Q: What is the target?

A: It is a UPF0033 domain-containing protein from Nitrosomonadales. The site spans strand residues near its N-terminus, neighbouring loops and part of a helix.

Q: Here is the target sequence: MTVDYDVLLDATLQDCPLPTIQTKDALDLMSSGQILKVITSKEGSVRNIRTFVANNHCELLSEFNANEGYIFMIKKL

And the starting minibinder: SEEALSRAAFLVLARGYKAGLSQSTTLKPMKRMAKEFGLKVLSMELIPMPKADATFQKITFRDKKGRLILLFIEEKEIKKAAKQL

Computed backbone of the complex, before any changes:
Amino acid sequence: MTVDYDVLLDATLQDCPLPTIQTKDALDLMSSGQILKVITSKEGSVRNIRTFVANNHCELLSEFNANEGYIFMIKKL
Amino acid sequence: SEEALSRAAFLVLARGYKAGLSQSTTLKPMKRMAKEFGLKVLSMELIPMPKADATFQKITFRDKKGRLILLFIEEKEIKKAAKQL
């Protein structure tokens, strides 16, 4: 059940505040309806991104573990 | 492919840093590498992030489907690798 993406953000080497900031920067580049794939690896980043999505004009479509890291699929509304 | 792209991009940056930094010593090789992945380079920017006491090389790629790929590589790791070349 993976949705294709329009933007990929590789944040696997970033500490907590950077993946959230980078997620916002990526969404700002996108049009409504486009899908962002974020790859993370740090537990703090997972919580921060989850909170960010809940508080912003975007929709979390899915999140899951994969070989390349922990993945968020986010739709810009 | 995500780890492979990151590793390839990292190596291009390290070689460019060793060769005496310029857009021509990093951007042109980056475009050549990206083509092997079926990607176009849209931009390369050096992004200071003072709150993290870090500077990142931001690279934006576009694939054949029009998807964007954003890659951030910390400058100090690039410089460290360049010293080992």
């Amino acid at each position: 059940m993976t949705v294709d993406y329009d933007v990929l953000l590789d944040a696997t080497l970033q500490d907590c505040p950077l993946p959230t900031i980078q997620t916002k920067d990526a969404l700002d580049l996108m049009s409504s309806g486009q899908i962002l794939k974020v790859i993370t690896s740090k537990e703090g980043s997972v919580r921060n991104i989850r909170t960010f999505v809940a508080n912003n004009h975007c929709e979390l479509l899915s999140e899951f573990n994969a070989n390349e890291g922990y993945i968020f699929m986010i739709k810009k509304l | 492919s995500e780890e492979a792209l990151s590793r390839a991009a990292f190596l291009v940056l390290a070689r460019g840093y060793k060769a005496g930094l310029s857009q021509s010593t990093t951007l042109k090789p980056m475009k050549r590498m990206a083509k092997e992945f079926g990607l176009k380079v849209l931009s390369m920017e050096l992004i200071p992030m003072p709150k993290a006491d870090a500077t990142f090389q931001k690279i934006t790629f576009r694939d054949k489907k029009g998807r964007l790929i954003l890659l951030f590589i910390e400058e100090k790791e690039i410089k460290k690798a360049a010293k080992q070349l």

How are the mutants judged?

A: Structures and binding outcomes alike are computed predictions, not measurements. Each mutant is built on and compared with the template, the best design so far.

Q: Tell me if p.Glu2Gln/p.Ser6Thr, in the binder's first helix, compromises binding.

A: The old contacts are unknown, since the starting binder cannot be placed reliably. Predicted binding strengthens, and this becomes the template. Both new residues hydrogen-bond to target Asp10, with Gln2 also against target Ile39 and Thr6 against Leu13. Removing a negative charge near Asp10 may help, but neither mutation is tested alone.

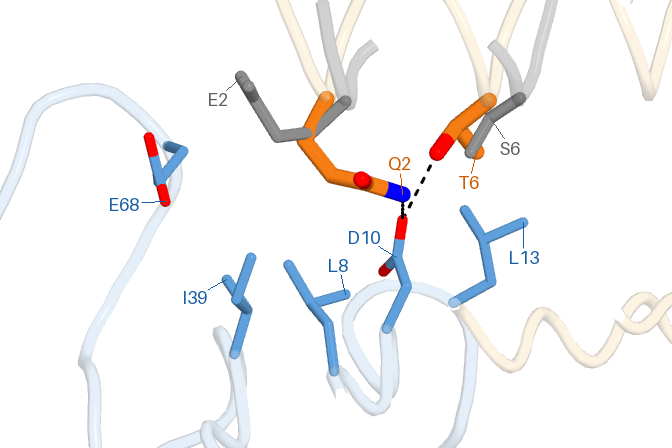
The p.Glu2Gln/p.Ser6Thr mutations, with old side chains gray, new ones orange, and target Leu8, Asp10, Leu13, Ile39 and Glu68 blue. The close-ups each come from a single predicted structure, whose polar contacts are dashed; a bond that most other predictions lack is treated as absent in the text.

Q: Is p.Ile69Gln bad news for binding?

A: Ile69, on the binder's third strand, rests against target Leu8. The prediction is neutral news, so the template stays. Glutamine also reaches Leu8, suggesting that this contact tolerates a polar side chain.

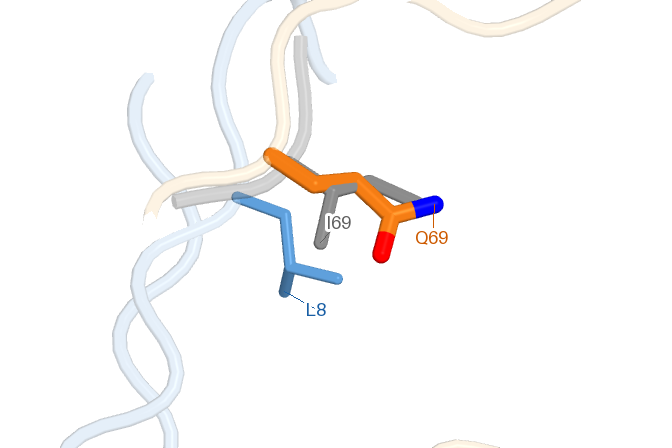
The p.Ile69Gln mutation beside target Leu8.

Q: What is the expected outcome of p.Leu70Trp?

A: Binder Leu70 touches target Val7, Leu9 and Ala26, while its backbone pairs with Leu8 and Asp10. Binding is likely severely impaired relative to the template. The mutant has no dependable placement, so its contacts are unknown. The large indole may not fit where the two strands meet.

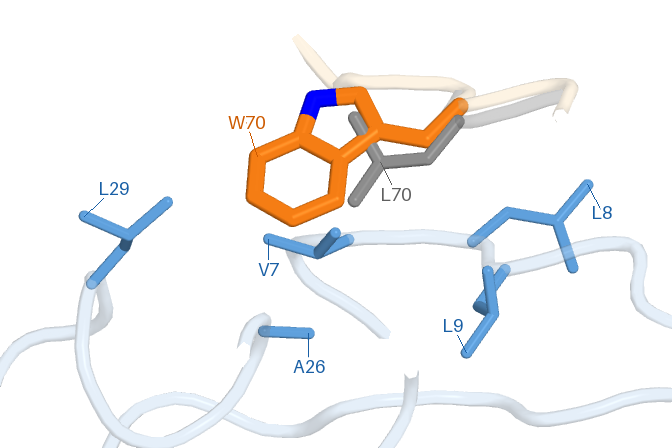
The p.Leu70Trp mutation with target Val7, Leu8, Leu9, Ala26 and Leu29.

Q: Does p.Phe72Gly compromise binding?

A: Further along that binder strand, Phe72 lies against target Leu9 and Gln22, and its backbone hydrogen-bonds to Gln14. The mutation greatly strengthens predicted binding and is kept. Gly72 retains the Gln14 bond and adds a backbone bond to target Asp10. Binder Phe56 now reaches target Gln22, and binder Glu3 reaches Glu68, although binder Glu74 nears the like-charged Asp15. Losing the ring probably lets the strands pair more closely.

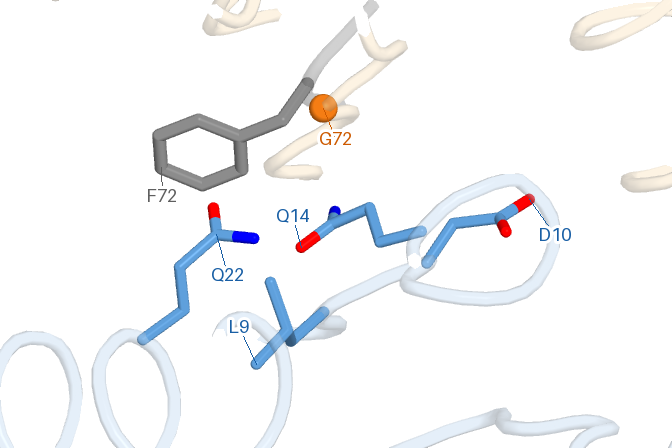
The p.Phe72Gly mutation with target Leu9, Asp10, Gln14 and Gln22.

Q: Real talk, is p.Ala52Tyr bad news?

A: Ala52 sits in a binder loop, touching target Pro17. It is good news: modelled binding rises, and Tyr52 joins the template. Its ring covers target Pro17, Leu18 and Ile21, presumably burying nonpolar surface that alanine cannot reach.

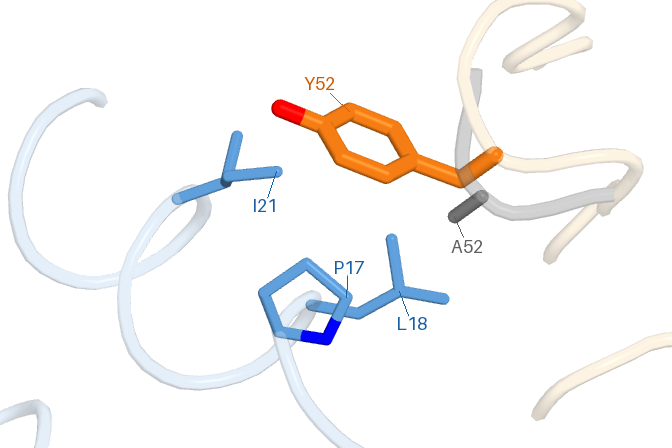
The p.Ala52Tyr mutation with target Pro17, Leu18 and Ile21.

Q: Report the expected outcome of p.Met49Phe/p.Tyr52Lys.

A: Met49, on the binder's first strand, shares target Leu18 and Ile21 with binder Tyr52, which also touches Pro17. Binding is likely impaired, and the pair is dropped. Phe49 contacts all three, while Lys52 keeps Pro17 and hydrogen-bonds to the backbone of target Cys16. Binder Glu74 loses its bond to the target's Asp15 backbone. Either added bulk at 49 or the missing ring at 52 could be responsible.

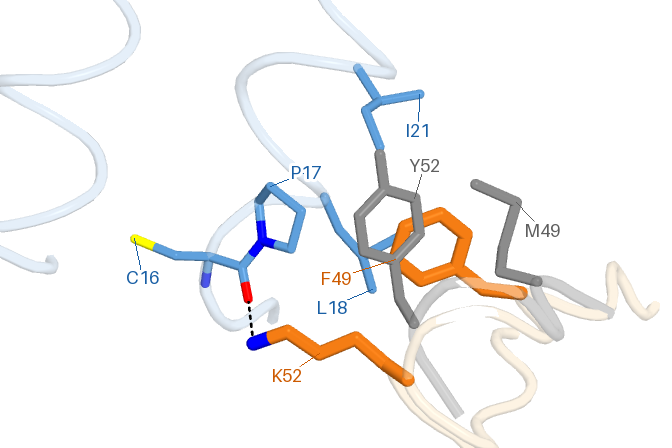
The p.Met49Phe/p.Tyr52Lys mutations with target Cys16, Pro17, Leu18 and Ile21.

Q: Tell me if p.Arg67Met compromises binding.

A: Arg67, on the binder's third strand, leans on target Tyr5 and Asp6. Predicted binding is intact, and the template is unchanged. Methionine touches only Tyr5, so the positive charge and the Asp6 contact seem dispensable.

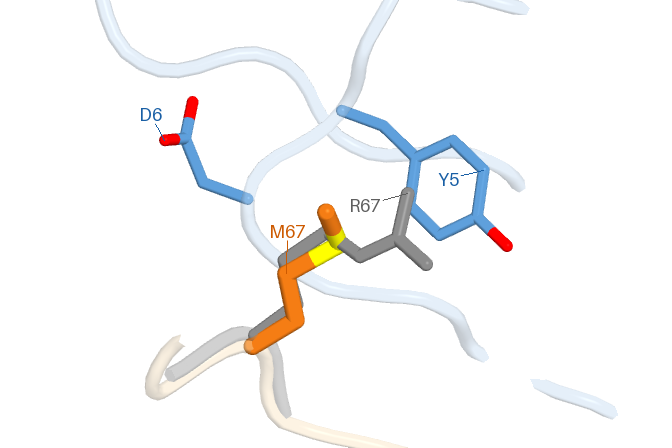
The p.Arg67Met mutation beside target Tyr5 and Asp6.

Q: Is p.Gln2Gly/p.Ile73Met bad news?

A: Binder Gln2 touches target Leu8 and Ile39 and hydrogen-bonds to Asp10, while binder Ile73, on the third strand, meets Leu13. Yes, predicted binding suffers, so neither is kept. Gly2 only grazes Asp10, and Met73 still meets Leu13. Binder Glu74 loses its hydrogen bonds to target Leu13 and Asp15 and its contact with Gln14. Losing the glutamine is a plausible cost, but methionine may contribute.

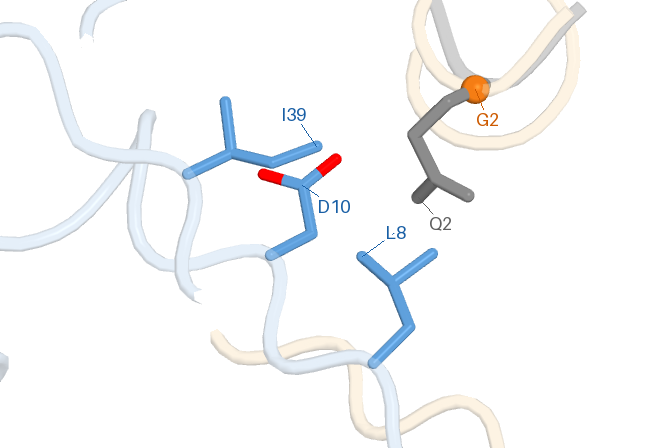
The p.Gln2Gly mutation with target Leu8, Asp10 and Ile39.

Q: How is p.Ile73Val expected to compare with the template?

A: Binder Ile73 contacts only target Leu13. Binding is likely comparable, and isoleucine stays. Valine keeps that contact, probably because it is similarly nonpolar and beta-branched, a shape that suits strands.

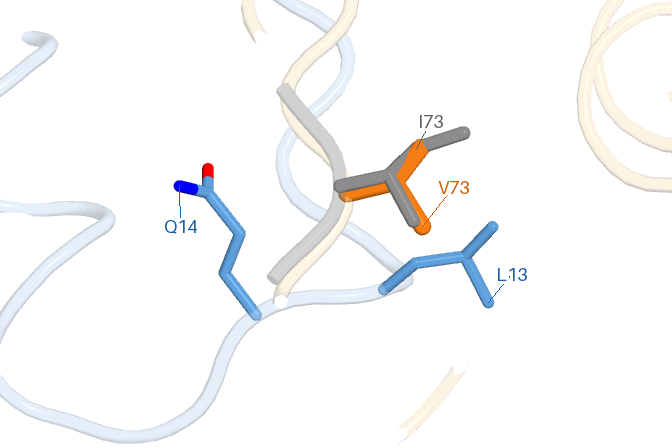
The p.Ile73Val mutation beside target Leu13 and Gln14.

Q: Does p.Gln2His compromise binding?

A: This replaces the binder amide that sits among target Leu8, Asp10 and Ile39. Yes, computed binding is compromised, and Gln2 stays. Histidine keeps the Asp10 bond and the Ile39 contact but trades Leu8 for target Glu68, while binder Glu3 comes close to that same acid. The lost contact and the repulsion may both matter.

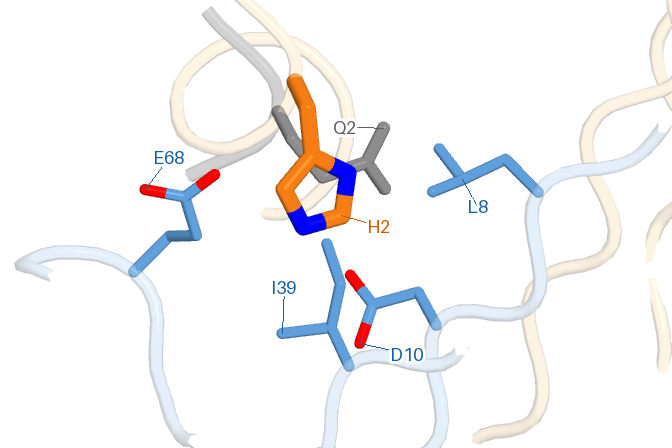
The p.Gln2His mutation with target Leu8, Asp10, Ile39 and Glu68.

Q: Frankly, is p.Met49Trp bad news?

A: Binder Met49 lies against Leu18 and Ile21 on the target's helix. Yes, predicted binding suffers badly, so methionine remains. Tryptophan touches the same residues, and the contacts do not explain the drop. A flexible chain may simply fit better than a bulky ring.

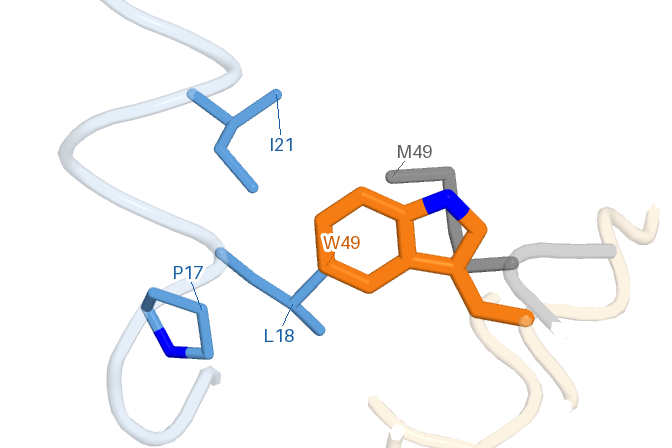
The p.Met49Trp mutation with target Pro17, Leu18 and Ile21.

Q: Report the expected outcome of p.Ile73Arg.

A: Binder Ile73 supplies a nonpolar contact with target Leu13. Binding is likely far weaker than the template's, and the mutation is dropped. Arginine scarcely reaches Leu13. Binder Gly72 loses its backbone bond to target Asp10, and binder Gln2 and Glu3 lose Leu8 and Glu68 respectively. A long, charged side chain here seems to unsettle the strand pairing.

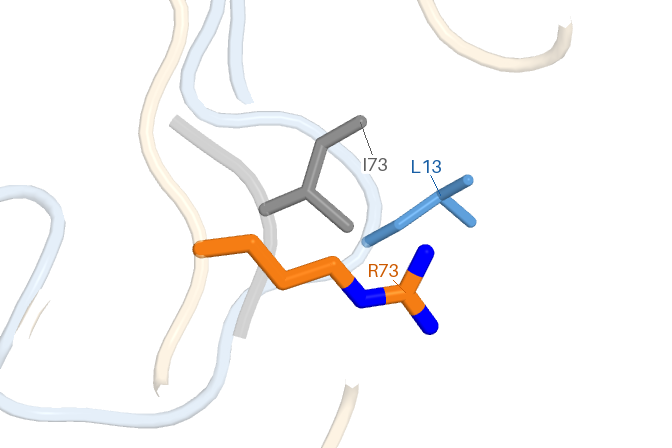
The p.Ile73Arg mutation beside target Leu13.

Q: Tell me if p.Gln2Asn/p.Gln84Lys compromises binding.

A: Binder Gln2 contacts target Leu8, Asp10 and Ile39, whereas Gln84, in the binder's third helix, has no lasting target contact. Yes, modelled binding is compromised, and the template stands. Asn2 keeps the same partners and hydrogen bond, and Lys84 gains no stable partner, so the contacts leave this unexplained. Asparagine's shorter reach could matter, but the mutations are not separated.

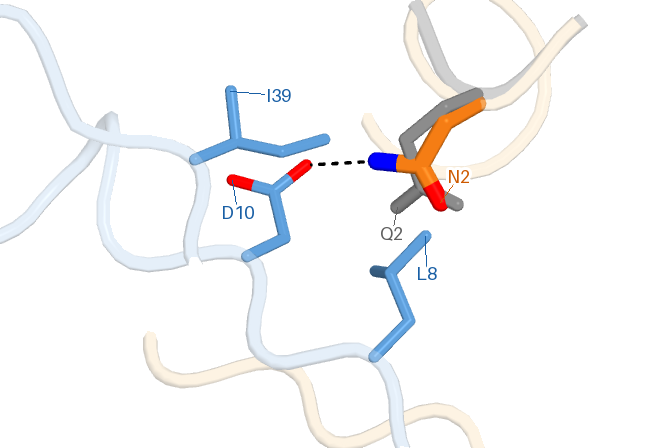
The p.Gln2Asn mutation with target Leu8, Asp10 and Ile39.

Q: Is p.Gly72Asp bad news for binding?

A: Binder Gly72 bonds through its backbone to target Asp10 and Gln14. Yes, binding is predicted to suffer, so glycine stays. Aspartate keeps both bonds and presses against target Leu9 and Gln22, as phenylalanine does. That space seems best left without a side chain, and partly burying a charge may add a cost.

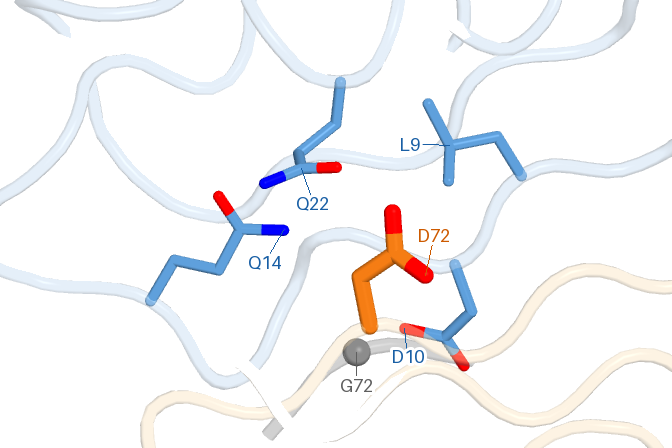
The p.Gly72Asp mutation with target Leu9, Asp10, Gln14 and Gln22.

Q: What is expected of p.Glu3Met?

A: Glu3, in the binder's first helix, touches target Glu68. Binding is likely improved, making this the new template. Methionine lies along target Asn67 and Glu68, probably adding contact while removing an acid from beside another acid.

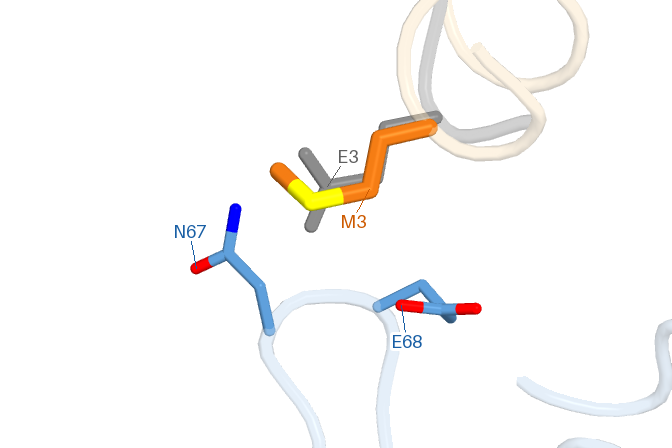
The p.Glu3Met mutation beside target Asn67 and Glu68.

Q: Does p.Phe10Leu/p.Leu70Ile compromise binding?

A: Phe10, in the binder's first helix, touches target Leu13. Binder Leu70 meets target Val7 and Leu9 and pairs with the backbone of Leu8 and Asp10. Predicted binding strengthens, and both mutations are kept. Ile70 preserves those contacts. Leu10 only brushes Leu13, which binder Thr6 and Glu77 now contact. Isoleucine's preference for strands or rearranged packing around Leu13 may help, but the credit cannot be divided.

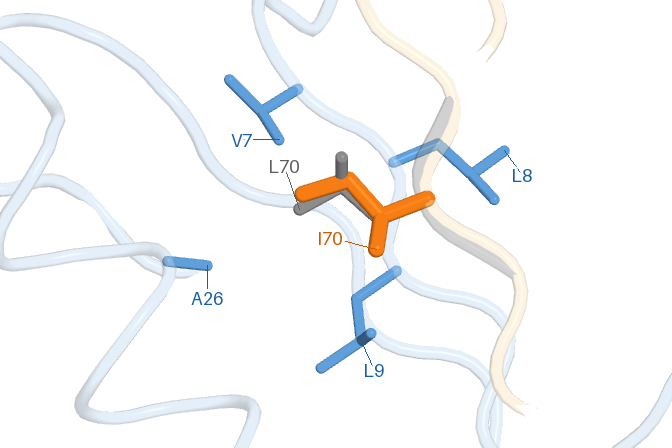
The p.Leu70Ile mutation with target Val7, Leu8, Leu9 and Ala26.

Q: Which design ranks best overall?

A: The one carrying p.Glu2Gln/p.Glu3Met/p.Ser6Thr/p.Phe10Leu/p.Ala52Tyr/p.Leu70Ile/p.Phe72Gly. It is predicted to bind far better than the start, with a confidently modelled interface.

Its sequence is: SQMALTRAALLVLARGYKAGLSQSTTLKPMKRMAKEFGLKVLSMELIPMPKYDATFQKITFRDKKGRLIILGIEEKEIKKAAKQL

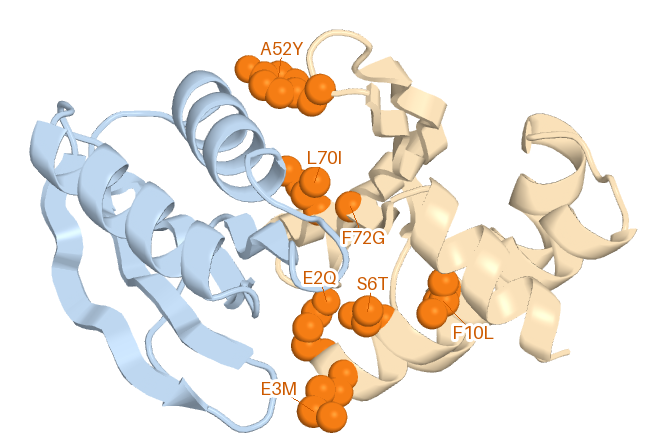
The whole final complex, with the target pale blue, the binder pale orange and side chains that differ from the start as orange spheres.

Q: What does this target want from a binder?

A: The predictions favor a binder strand, here residues 68 to 74, that pairs its backbone with target Asp6, Leu8, Asp10 and Leu13. Along that strand they favor a medium aliphatic residue at 70, glycine at 72, and isoleucine or valine at 73. Binder positions 67 and 69 appear more tolerant.

On one flank, they favor binder Gln2 and Thr6 hydrogen-bonding to target Asp10, with uncharged Met3 beside target Glu68. On the other, they favor the binder's flexible Met49 and aromatic Tyr52 over the target's nonpolar Pro17, Leu18 and Ile21.

They disfavor tryptophan at binder position 49 or 70, phenylalanine or aspartate at 72, arginine at 73 and histidine at 2.